A Nanobody Against an Actinomycete Transcriptional Regulator, One Replacement at a Time

The target is a transcriptional regulator from Actinomycetes, and the sequence shown may be just one domain of it.

Target sequence: MPRNRLAVHKARIERAVGRTRAAHAGEGYAVVRQALAEALEDEGAGRVVPQVVDHLAMQISTGRANDGGQQAP

Starting nanobody, with residues numbered straight along the chain: QVQLQESGGGSVQAGGSLRLSCVASGSDISIVFSDWYRQAPGKQRELVAGILFEIWTTYGDFVKGRFTISRDNAKNTVYLQMDSLKPEDTAVYYCAAFVLSPDVPQNLYWGHGTQVTVSS

Predicted structure:
Amino acid sequence: MPRNRLAVHKARIERAVGRTRAAHAGEGYAVVRQALAEALEDEGAGRVVPQVVDHLAMQISTGRANDGGQQAP
Amino acid sequence: QVQLQESGGGSVQAGGSLRLSCVASGSDISIVFSDWYRQAPGKQRELVAGILFEIWTTYGDFVKGRFTISRDNAKNTVYLQMDSLKPEDTAVYYCAAFVLSPDVPQNLYWGHGTQVTVSS
């Protein structure tokens, strides 16, 4: 992947993750994973490999959306 | 090639502290996210902490404020500061990272693990 496209691709992934966290953080893994896959497609984040989608979904599913802050203590 | 190497593991007494490091090596890489997982004998691997875009951190429920994940982009390094350690924290700790680079496939990369042993 050319260097000038890496920043665009990273930004697309970031937006998809942000949307999914806002809507679904802390929900069941299967719900989060499906929502994340859809958000990645909507943002044009191409062909993120399934293992990466799995890990992102697990991270989002174990987090909590906005119920006390953005970071743990 | 992208490689991840964990360090900083070892043996400590309960209540002690350790700082784990995960160094990503490779030319022209960008870390999108990095996680720490752990696996004790006979148990499934579980998420300890994650850091995404330097913005969002996530911790496993069992952490209860005892661990802190951080990163240093200039060194391509992710840290796990572990305080108030308990015998239940005994496990092999693994670093994983999603890395973007012009020269390698977009993928999740894993380190080899570092042992943490906490004695009562």
């Amino acid at each position: 992947m050319p260097r000038n496209r890496l920043a665009v691709h990273k930004a697309r992934i970031e937006r998809a993750v942000g949307r999914t966290r806002a809507a679904h953080a802390g929900e069941g893994y299967a719900v989060v994973r499906q929502a994340l896959a859809e958000a990645l497609e909507d943002e044009g984040a191409g062909r993120v490999v399934p293992q990466v989608v799995d890990h992102l979904a697990m991270q989002i599913s174990t987090g909590r959306a906005n119920d006390g802050g953005q970071q743990a203590p | 090639q992208v490689q991840l190497q964990e360090s900083g593991g070892g043996s400590v007494q309960a209540g002690g502290s350790l700082r784990l490091s995960c160094v990503a090596s490779g030319s022209d890489i960008s870390i999108v996210f990095s996680d720490w997982y752990r696996q004790a004998p006979g148990k499934q691997r579980e998420l300890v902490a994650g850091i995404l875009f330097e913005i969002w951190t996530t911790y496993g429920d069992f952490v209860k404020g005892r661990f802190t994940i951080s990163r240093d982009n200039a060194k391509n390094t992710v840290y796990l500061q572990m305080d108030s350690l308990k015998p239940e924290d005994t496990a092999v700790y693994y670093c994983a990272a999603f890395v973007l680079s012009p020269d390698v496939p977009q993928n999740l990369y894993w380190g080899h693990g570092t042992q943490v042993t906490v004695s009562s």

Everything said here about structure or binding was computed; none of it was measured at the bench.

We began with the starting nanobody and the replacement L100G, in CDR3. Assuming the binder acquired L100G, the complex with the target was predicted to be less stable. The starting nanobody stayed the running best. Neither version gave a pose that could be trusted, so there are no contacts to compare. What we can say is that glycine removes the whole greasy side chain of leucine and makes the loop more flexible, and either change might have hurt.

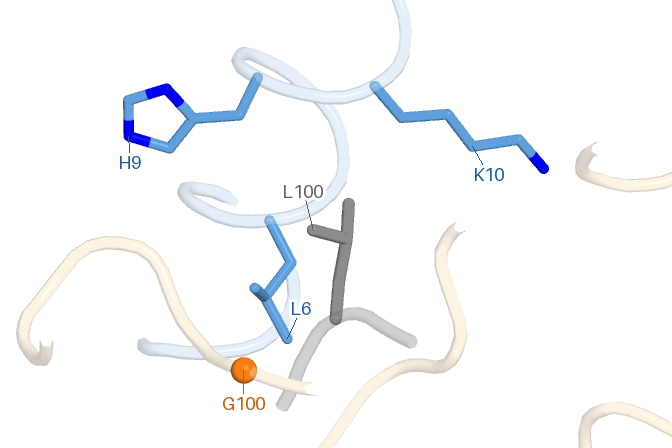
Close-up of L100G, with the old side chain in gray, the new one in orange and the target's L6, H9 and K10 in blue. Dashes in these pictures mark polar contacts in a single prediction; the text follows the consensus of the predictions, so the two can differ.

The next step made two replacements in the starting nanobody: S30E in CDR1 and Q106E in CDR3. When S30E and Q106E were introduced together, the complex with the target was predicted to be far tighter, and the pair became the running best. The pose could now be read. The binder's E30 lay against the target's K10 and formed a salt bridge with it, while the binder's E106 hydrogen-bonded to the target's H9 and rested on it. Acidic side chains beside a lysine and a histidine make sense as chemistry, but nothing here tells us how to divide the gain between the two.

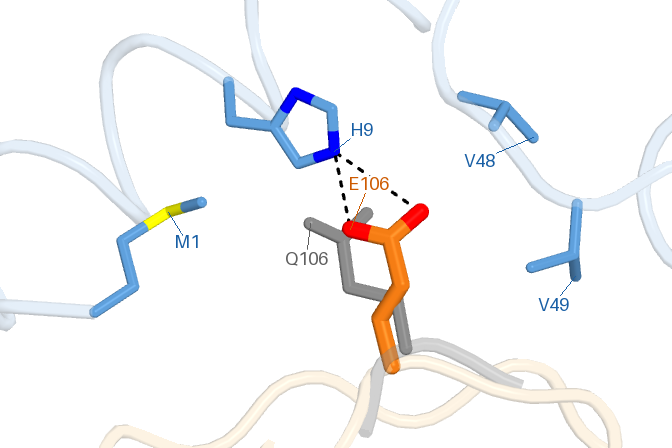
Close-up of Q106E, with the target's M1, H9, V48 and V49.

D35N came next, in CDR1. Modeling suggested that, upon D35N, the binder gained affinity for the target, and the replacement was kept. D35 had hydrogen-bonded to the target's H55 and Q59. N35 kept the bond to Q59 and now bonded to the backbone of H55. Around it, the binder's Y37 picked up a hydrogen bond to H55, L52 moved its contact from Q59 to V17, and S34 lost a backbone hydrogen bond to Q59. A likely reason is that an uncharged amide sits more comfortably in this spot than a carboxylate, which carries a full charge.

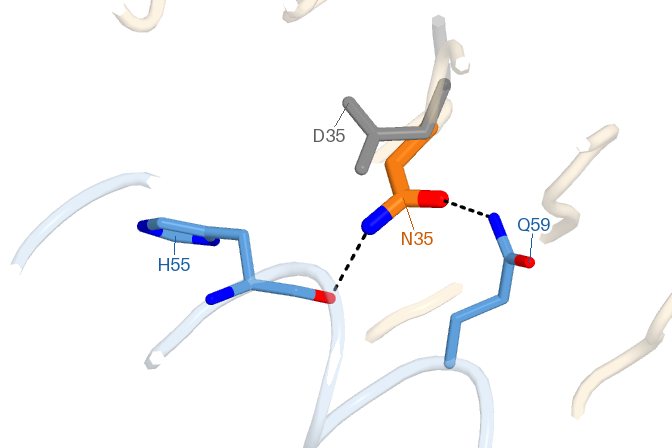
Close-up of D35N, with the target's H55 and Q59.

With those three changes in place, we turned to CDR3 and L108F. Assuming the binder acquired L108F, the complex with the target was predicted to be more stable, so F108 was carried forward. L108 had rested on the target's H55; F108 covered both H55 and Q51. Elsewhere the binder's N35 now also touched Q59 and I55 reached E14, while F98 let go of I13 and E106 no longer rested on H9. The broader aromatic surface of phenylalanine probably helped.

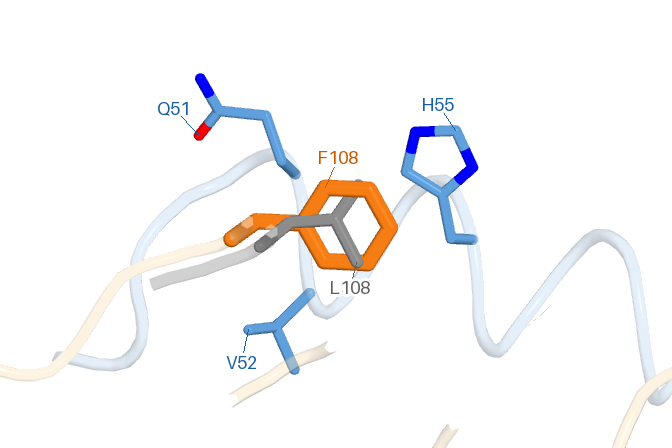
Close-up of L108F, with the target's Q51, V52 and H55.

The following step was a small one, S101A, also in CDR3. When S101A was introduced, the complex with the target was predicted to be weaker, and S101 stayed. The contacts don't explain this. S101 only grazed the target's L6, and A101 grazed L6 and M1. The binder's F98 even regained its contact with I13. The hydroxyl group was lost, but we can't see what it had been doing.

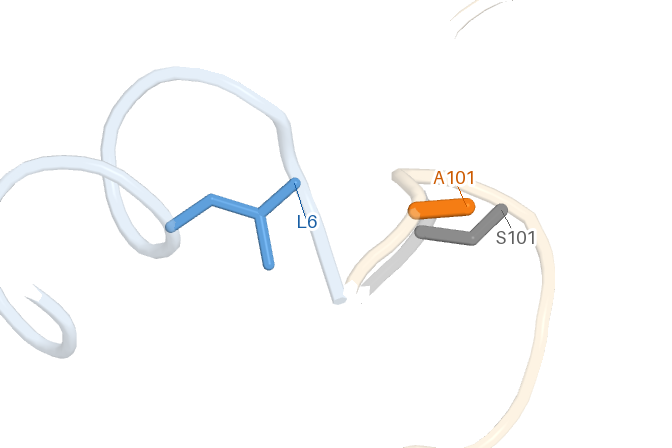
Close-up of S101A, with the target's L6.

Then came two replacements in CDR2, W56N and Y59R. Modeling suggested that, upon W56N and Y59R, the binder lost affinity for the target, and the running best was unchanged. W56 had been lying across the target's E14, V17, G18 and R21. N56 reached none of them and merely brushed G68. Y59 had only a marginal touch on T62, and R59 had no lasting contact at all. The binder's F98 gained I13, and N35 stopped resting on Q59. Losing the broad indole surface is the more visible change, though the pair was never separated.

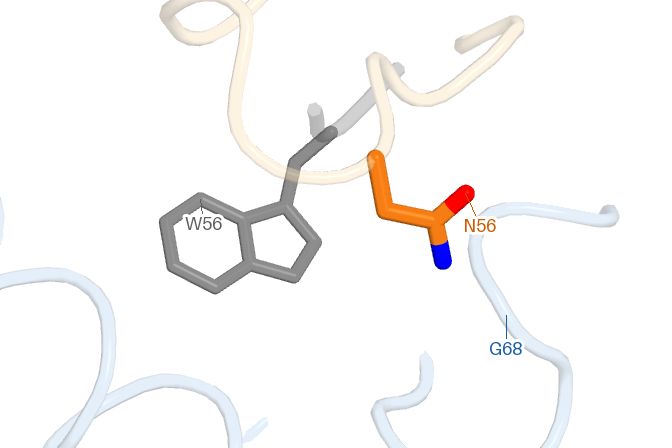
Close-up of W56N, with the old binder laid onto the new pose and the target's G68 drawn.

Back in CDR1, the next replacement was D28H. Assuming the binder acquired D28H, the complex with the target was predicted to be less stable, and D28 was retained. D28 had formed a salt bridge with the target's R3, whereas H28 held no steady contact. Again F98 gained I13, evidently without making up the difference. The simplest reading is charge: histidine has no negative charge to offer an arginine.

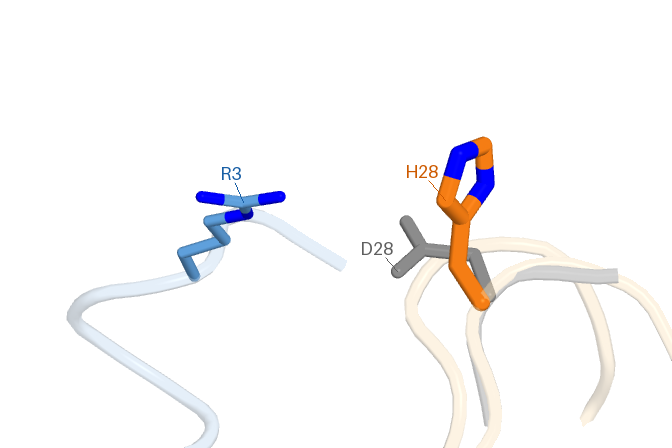
Close-up of D28H, with the target's R3.

The next step paired G50N in CDR2 with N107Y in CDR3. When G50N and N107Y were introduced, the complex with the target was predicted to be far weaker, so neither was kept. Yet N50 looked productive on its own terms: G50 had only skimmed the target's Q59, while N50 hydrogen-bonded to Q59 and rested on A65. Position 107 had no steady contact before or after. The trouble showed elsewhere, because the whole pose shifted. The binder's N35 lost its hydrogen bonds to H55 and Q59, and F33 came away from V52. New contacts from D28 to R3, from E30 to L6 and from the backbone of I31 to K10 did not compensate. Perhaps there was no room for a side chain where glycine had none, but N107Y may have contributed.

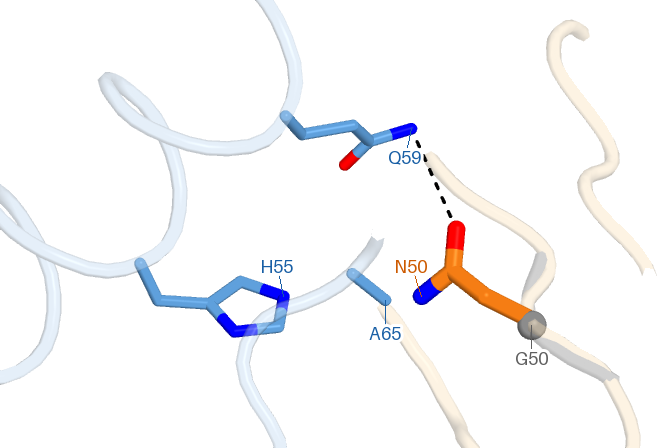
Close-up of G50N, with the old binder laid onto the new pose and the target's H55, Q59 and A65 drawn.

P102N followed, in CDR3. Modeling suggested that, upon P102N, the binder lost affinity for the target, and P102 stayed. P102 had shared a backbone-to-backbone hydrogen bond with the target's M1 and sat against L6. N102 lost that bond and only skimmed P2 and L6. The salt bridge between the binder's D28 and the target's R3 disappeared as well. A polar amide is probably a poorer partner for L6 than the greasy ring of proline.

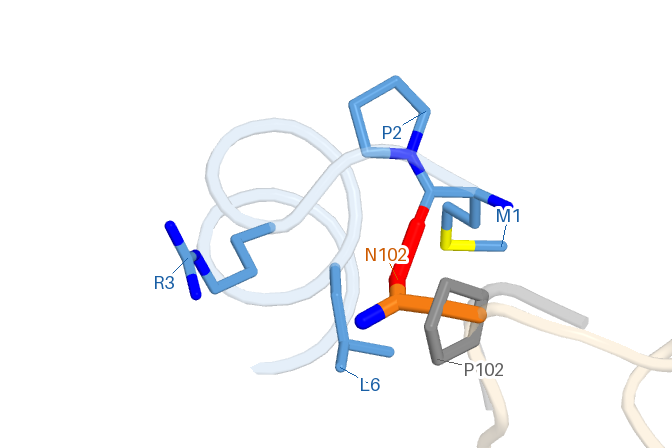
Close-up of P102N, with the target's M1, P2, R3 and L6.

Next we replaced two phenylalanines together, F33I in CDR1 and F53R in CDR2. Assuming the binder acquired F33I and F53R, the complex with the target was predicted to be less stable, and both phenylalanines were restored. F33 had touched the target's V52, H55 and L56; I33 kept only L56. F53 had rested on K10 and E14. R53 still touched both and added a salt bridge with E14, but it also put a positive charge close to the positive K10. The binder's L52 lost L56 too. Reduced cover at 33 and repulsion at 53 are both plausible causes, and this step can't choose between them.

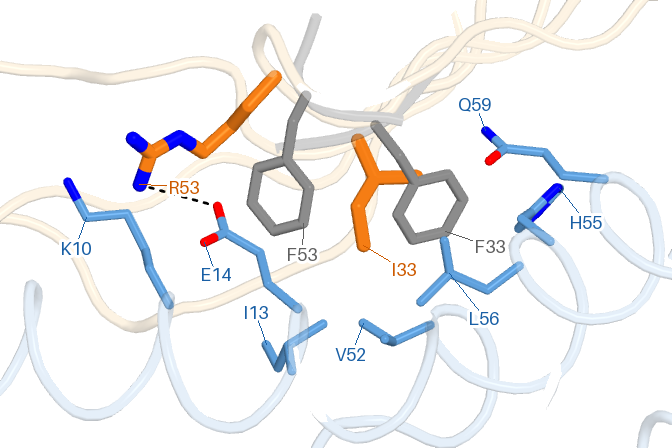
Close-up of F33I and F53R, with the target's K10, I13, E14, V52, H55, L56 and Q59.

Position 53 came up again, this time with F53L in CDR2 alongside L100V in CDR3. When F53L and L100V were introduced, the complex with the target was predicted to be tighter, and both were carried forward. The contacts alone would not have told us so. L53 kept E14 but gave up K10, and V100 kept L6 but gave up H9 and K10. In exchange, the binder's E106 rested on H9 again, while N35 lost its packing against Q59. On balance, the contacts leave the gain unexplained, and it belongs to the pair.

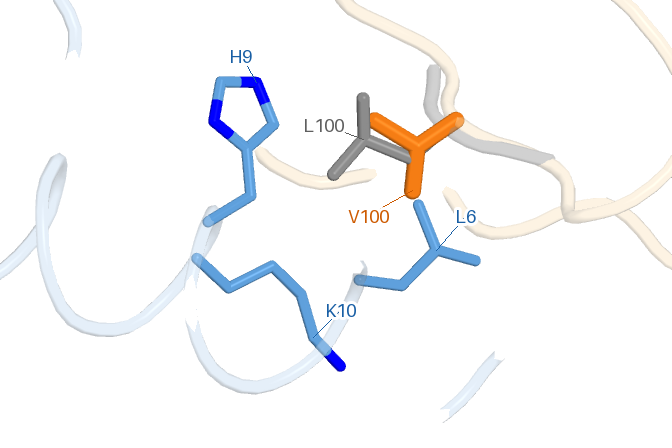
Close-up of L100V, with the target's L6, H9 and K10.

On that new running best, we tried F33A in CDR1 with I55G in CDR2. Modeling suggested that, upon F33A and I55G, the binder lost a great deal of affinity for the target, and neither was kept. A33 only grazed the target's L56 and Q59, where F33 had covered V52, H55 and L56. I55 had rested on E14, and G55 held nothing steadily. The pose shifted: the binder's N35 lost its bond to the backbone of H55, L52 traded L56 for Q59, and E54 came near the like-charged E14. F98 did gain I13. Two side chains were cut back at once, which probably left too little greasy surface to hold the original pose.

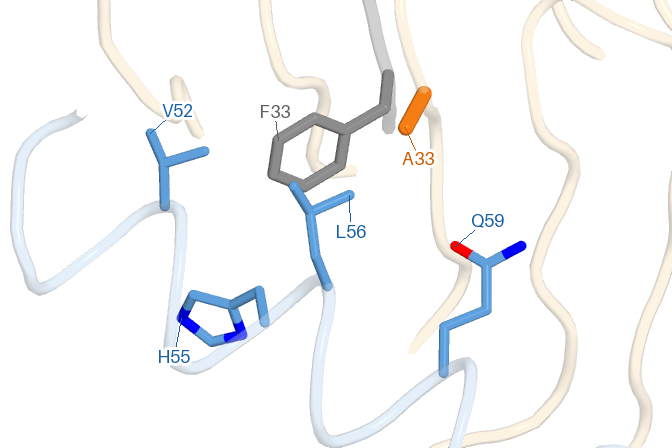
Close-up of F33A, with the target's V52, H55, L56 and Q59.

The next pair was E30D in CDR1 and Y59H in CDR2. Assuming the binder acquired E30D and Y59H, the complex with the target was predicted to be about as stable as before, so the running best stood. D30 kept the salt bridge with the target's K10 but lost the extra packing against it. H59 grazed T62 just as Y59 had, and the binder's L52 lost L56. Keeping the negative charge at 30 may be what mattered most there.

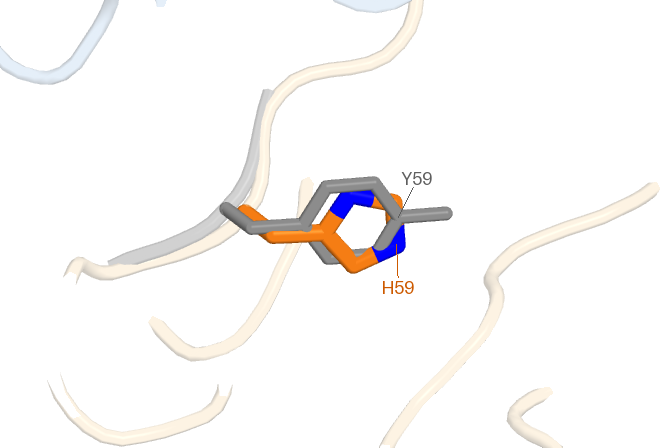
Close-up of Y59H, with no target residue near enough to be drawn.

F33 was replaced once more, by F33H, together with F108M in CDR3. When F33H and F108M were introduced, the complex with the target was predicted to be far weaker, and both were dropped. The new pose was too uncertain to read contacts from. What was put at risk is clear, though: F33 had covered V52, H55 and L56 on the target, and F108 had covered Q51 and H55. Histidine is more polar than phenylalanine, and methionine lacks its aromatic ring. Either could have done the damage.

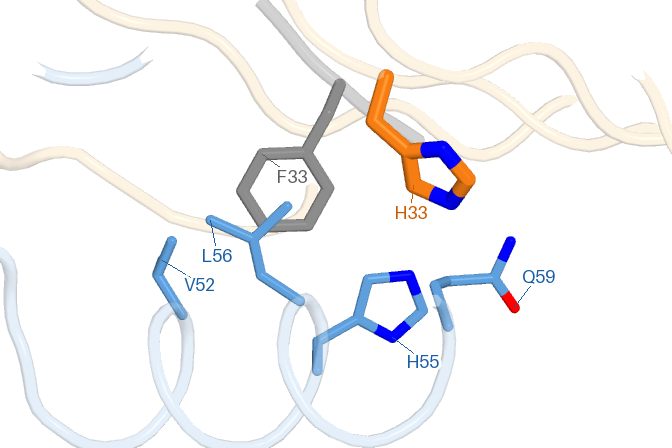
Close-up of F33H, with the target's V52, H55, L56 and Q59.

L52E, in CDR2, was tried alone. Modeling suggested that, upon L52E, the binder lost a great deal of affinity for the target, and L52 stayed. L52 had rested on V17 and L56, two greasy target residues. With E52, no dependable pose remained. A negative charge facing that surface is a likely culprit.

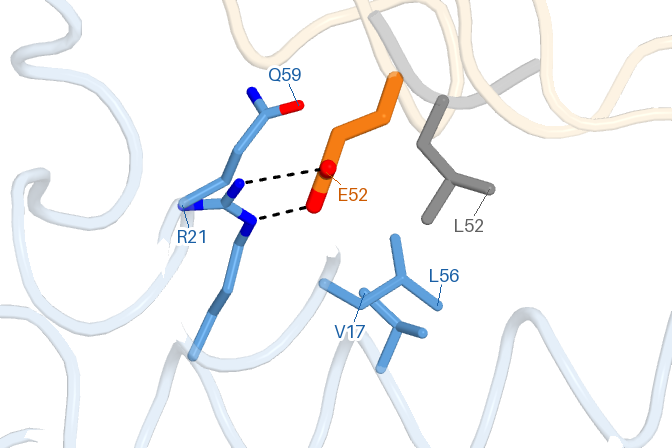
Close-up of L52E, with the target's V17, R21, L56 and Q59.

Then we returned to position 35 in CDR1 with N35S. Assuming the binder acquired N35S, the complex with the target was predicted to be far less stable, and N35 was kept. N35 had hydrogen-bonded to the backbone of H55 and to Q59; S35 merely grazed Q59. The pose shifted, and the binder's V32, Y37 and I55 lost their packing on K10, H55 and E14 respectively. New contacts from W56 to G69, F98 to I13 and N107 to Q51 did not make up for it. Serine is probably too short to replace the asparagine.

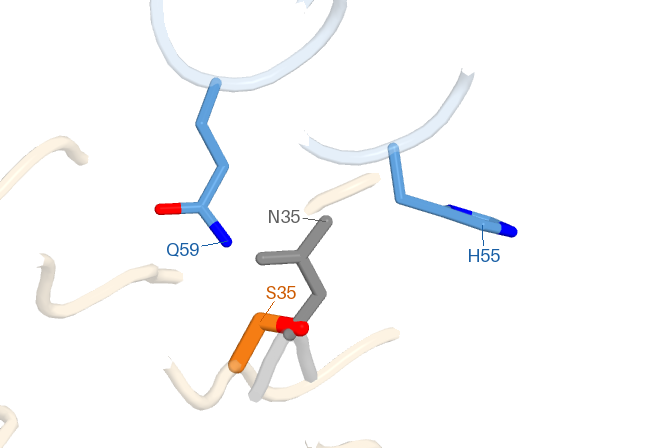
Close-up of N35S, with the target's H55 and Q59.

That leaves the design from the F53L and L100V step as the overall best, predicted to bind far better than the starting nanobody. It carries S30E, D35N, F53L, L100V, Q106E and L108F.

Final nanobody: QVQLQESGGGSVQAGGSLRLSCVASGSDIEIVFSNWYRQAPGKQRELVAGILLEIWTTYGDFVKGRFTISRDNAKNTVYLQMDSLKPEDTAVYYCAAFVVSPDVPENFYWGHGTQVTVSS

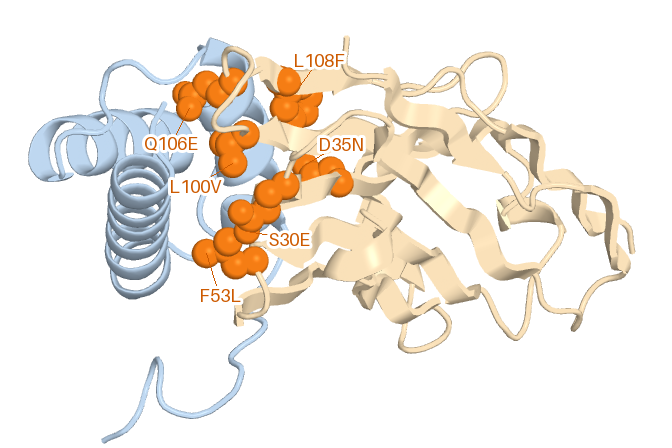
The whole final complex, with the target in pale blue, the binder in pale orange and the side chains that differ from the start as orange spheres.

So what does this target want from a binder? At its charged edge, the predictions favor acids: D28 facing the target's R3, E30 or possibly aspartate facing K10, and E106 beside H9. At position 35 they favor asparagine over both aspartate and serine, bonded to H55 and Q59.

Around V17, V52, H55 and L56, they favor greasy cover from L52 and F33. A charge at 52 fared very badly, and every step that replaced F33 lost ground, though always with a partner. F108 improved on leucine, and W56 appears valuable for its broad reach over the first helix residues it touches, E14 to R21. P102 is best left alone, and so is S101, for reasons we can't see.

Some advice must stay tentative. L53 and V100 are favored as a pair, and glycine at 100 did poorly in the starting nanobody. G50 is probably best left without a side chain. Above all, a new contact is no guarantee: N50 gained a hydrogen bond while the pose around it shifted and the predicted binding fell sharply.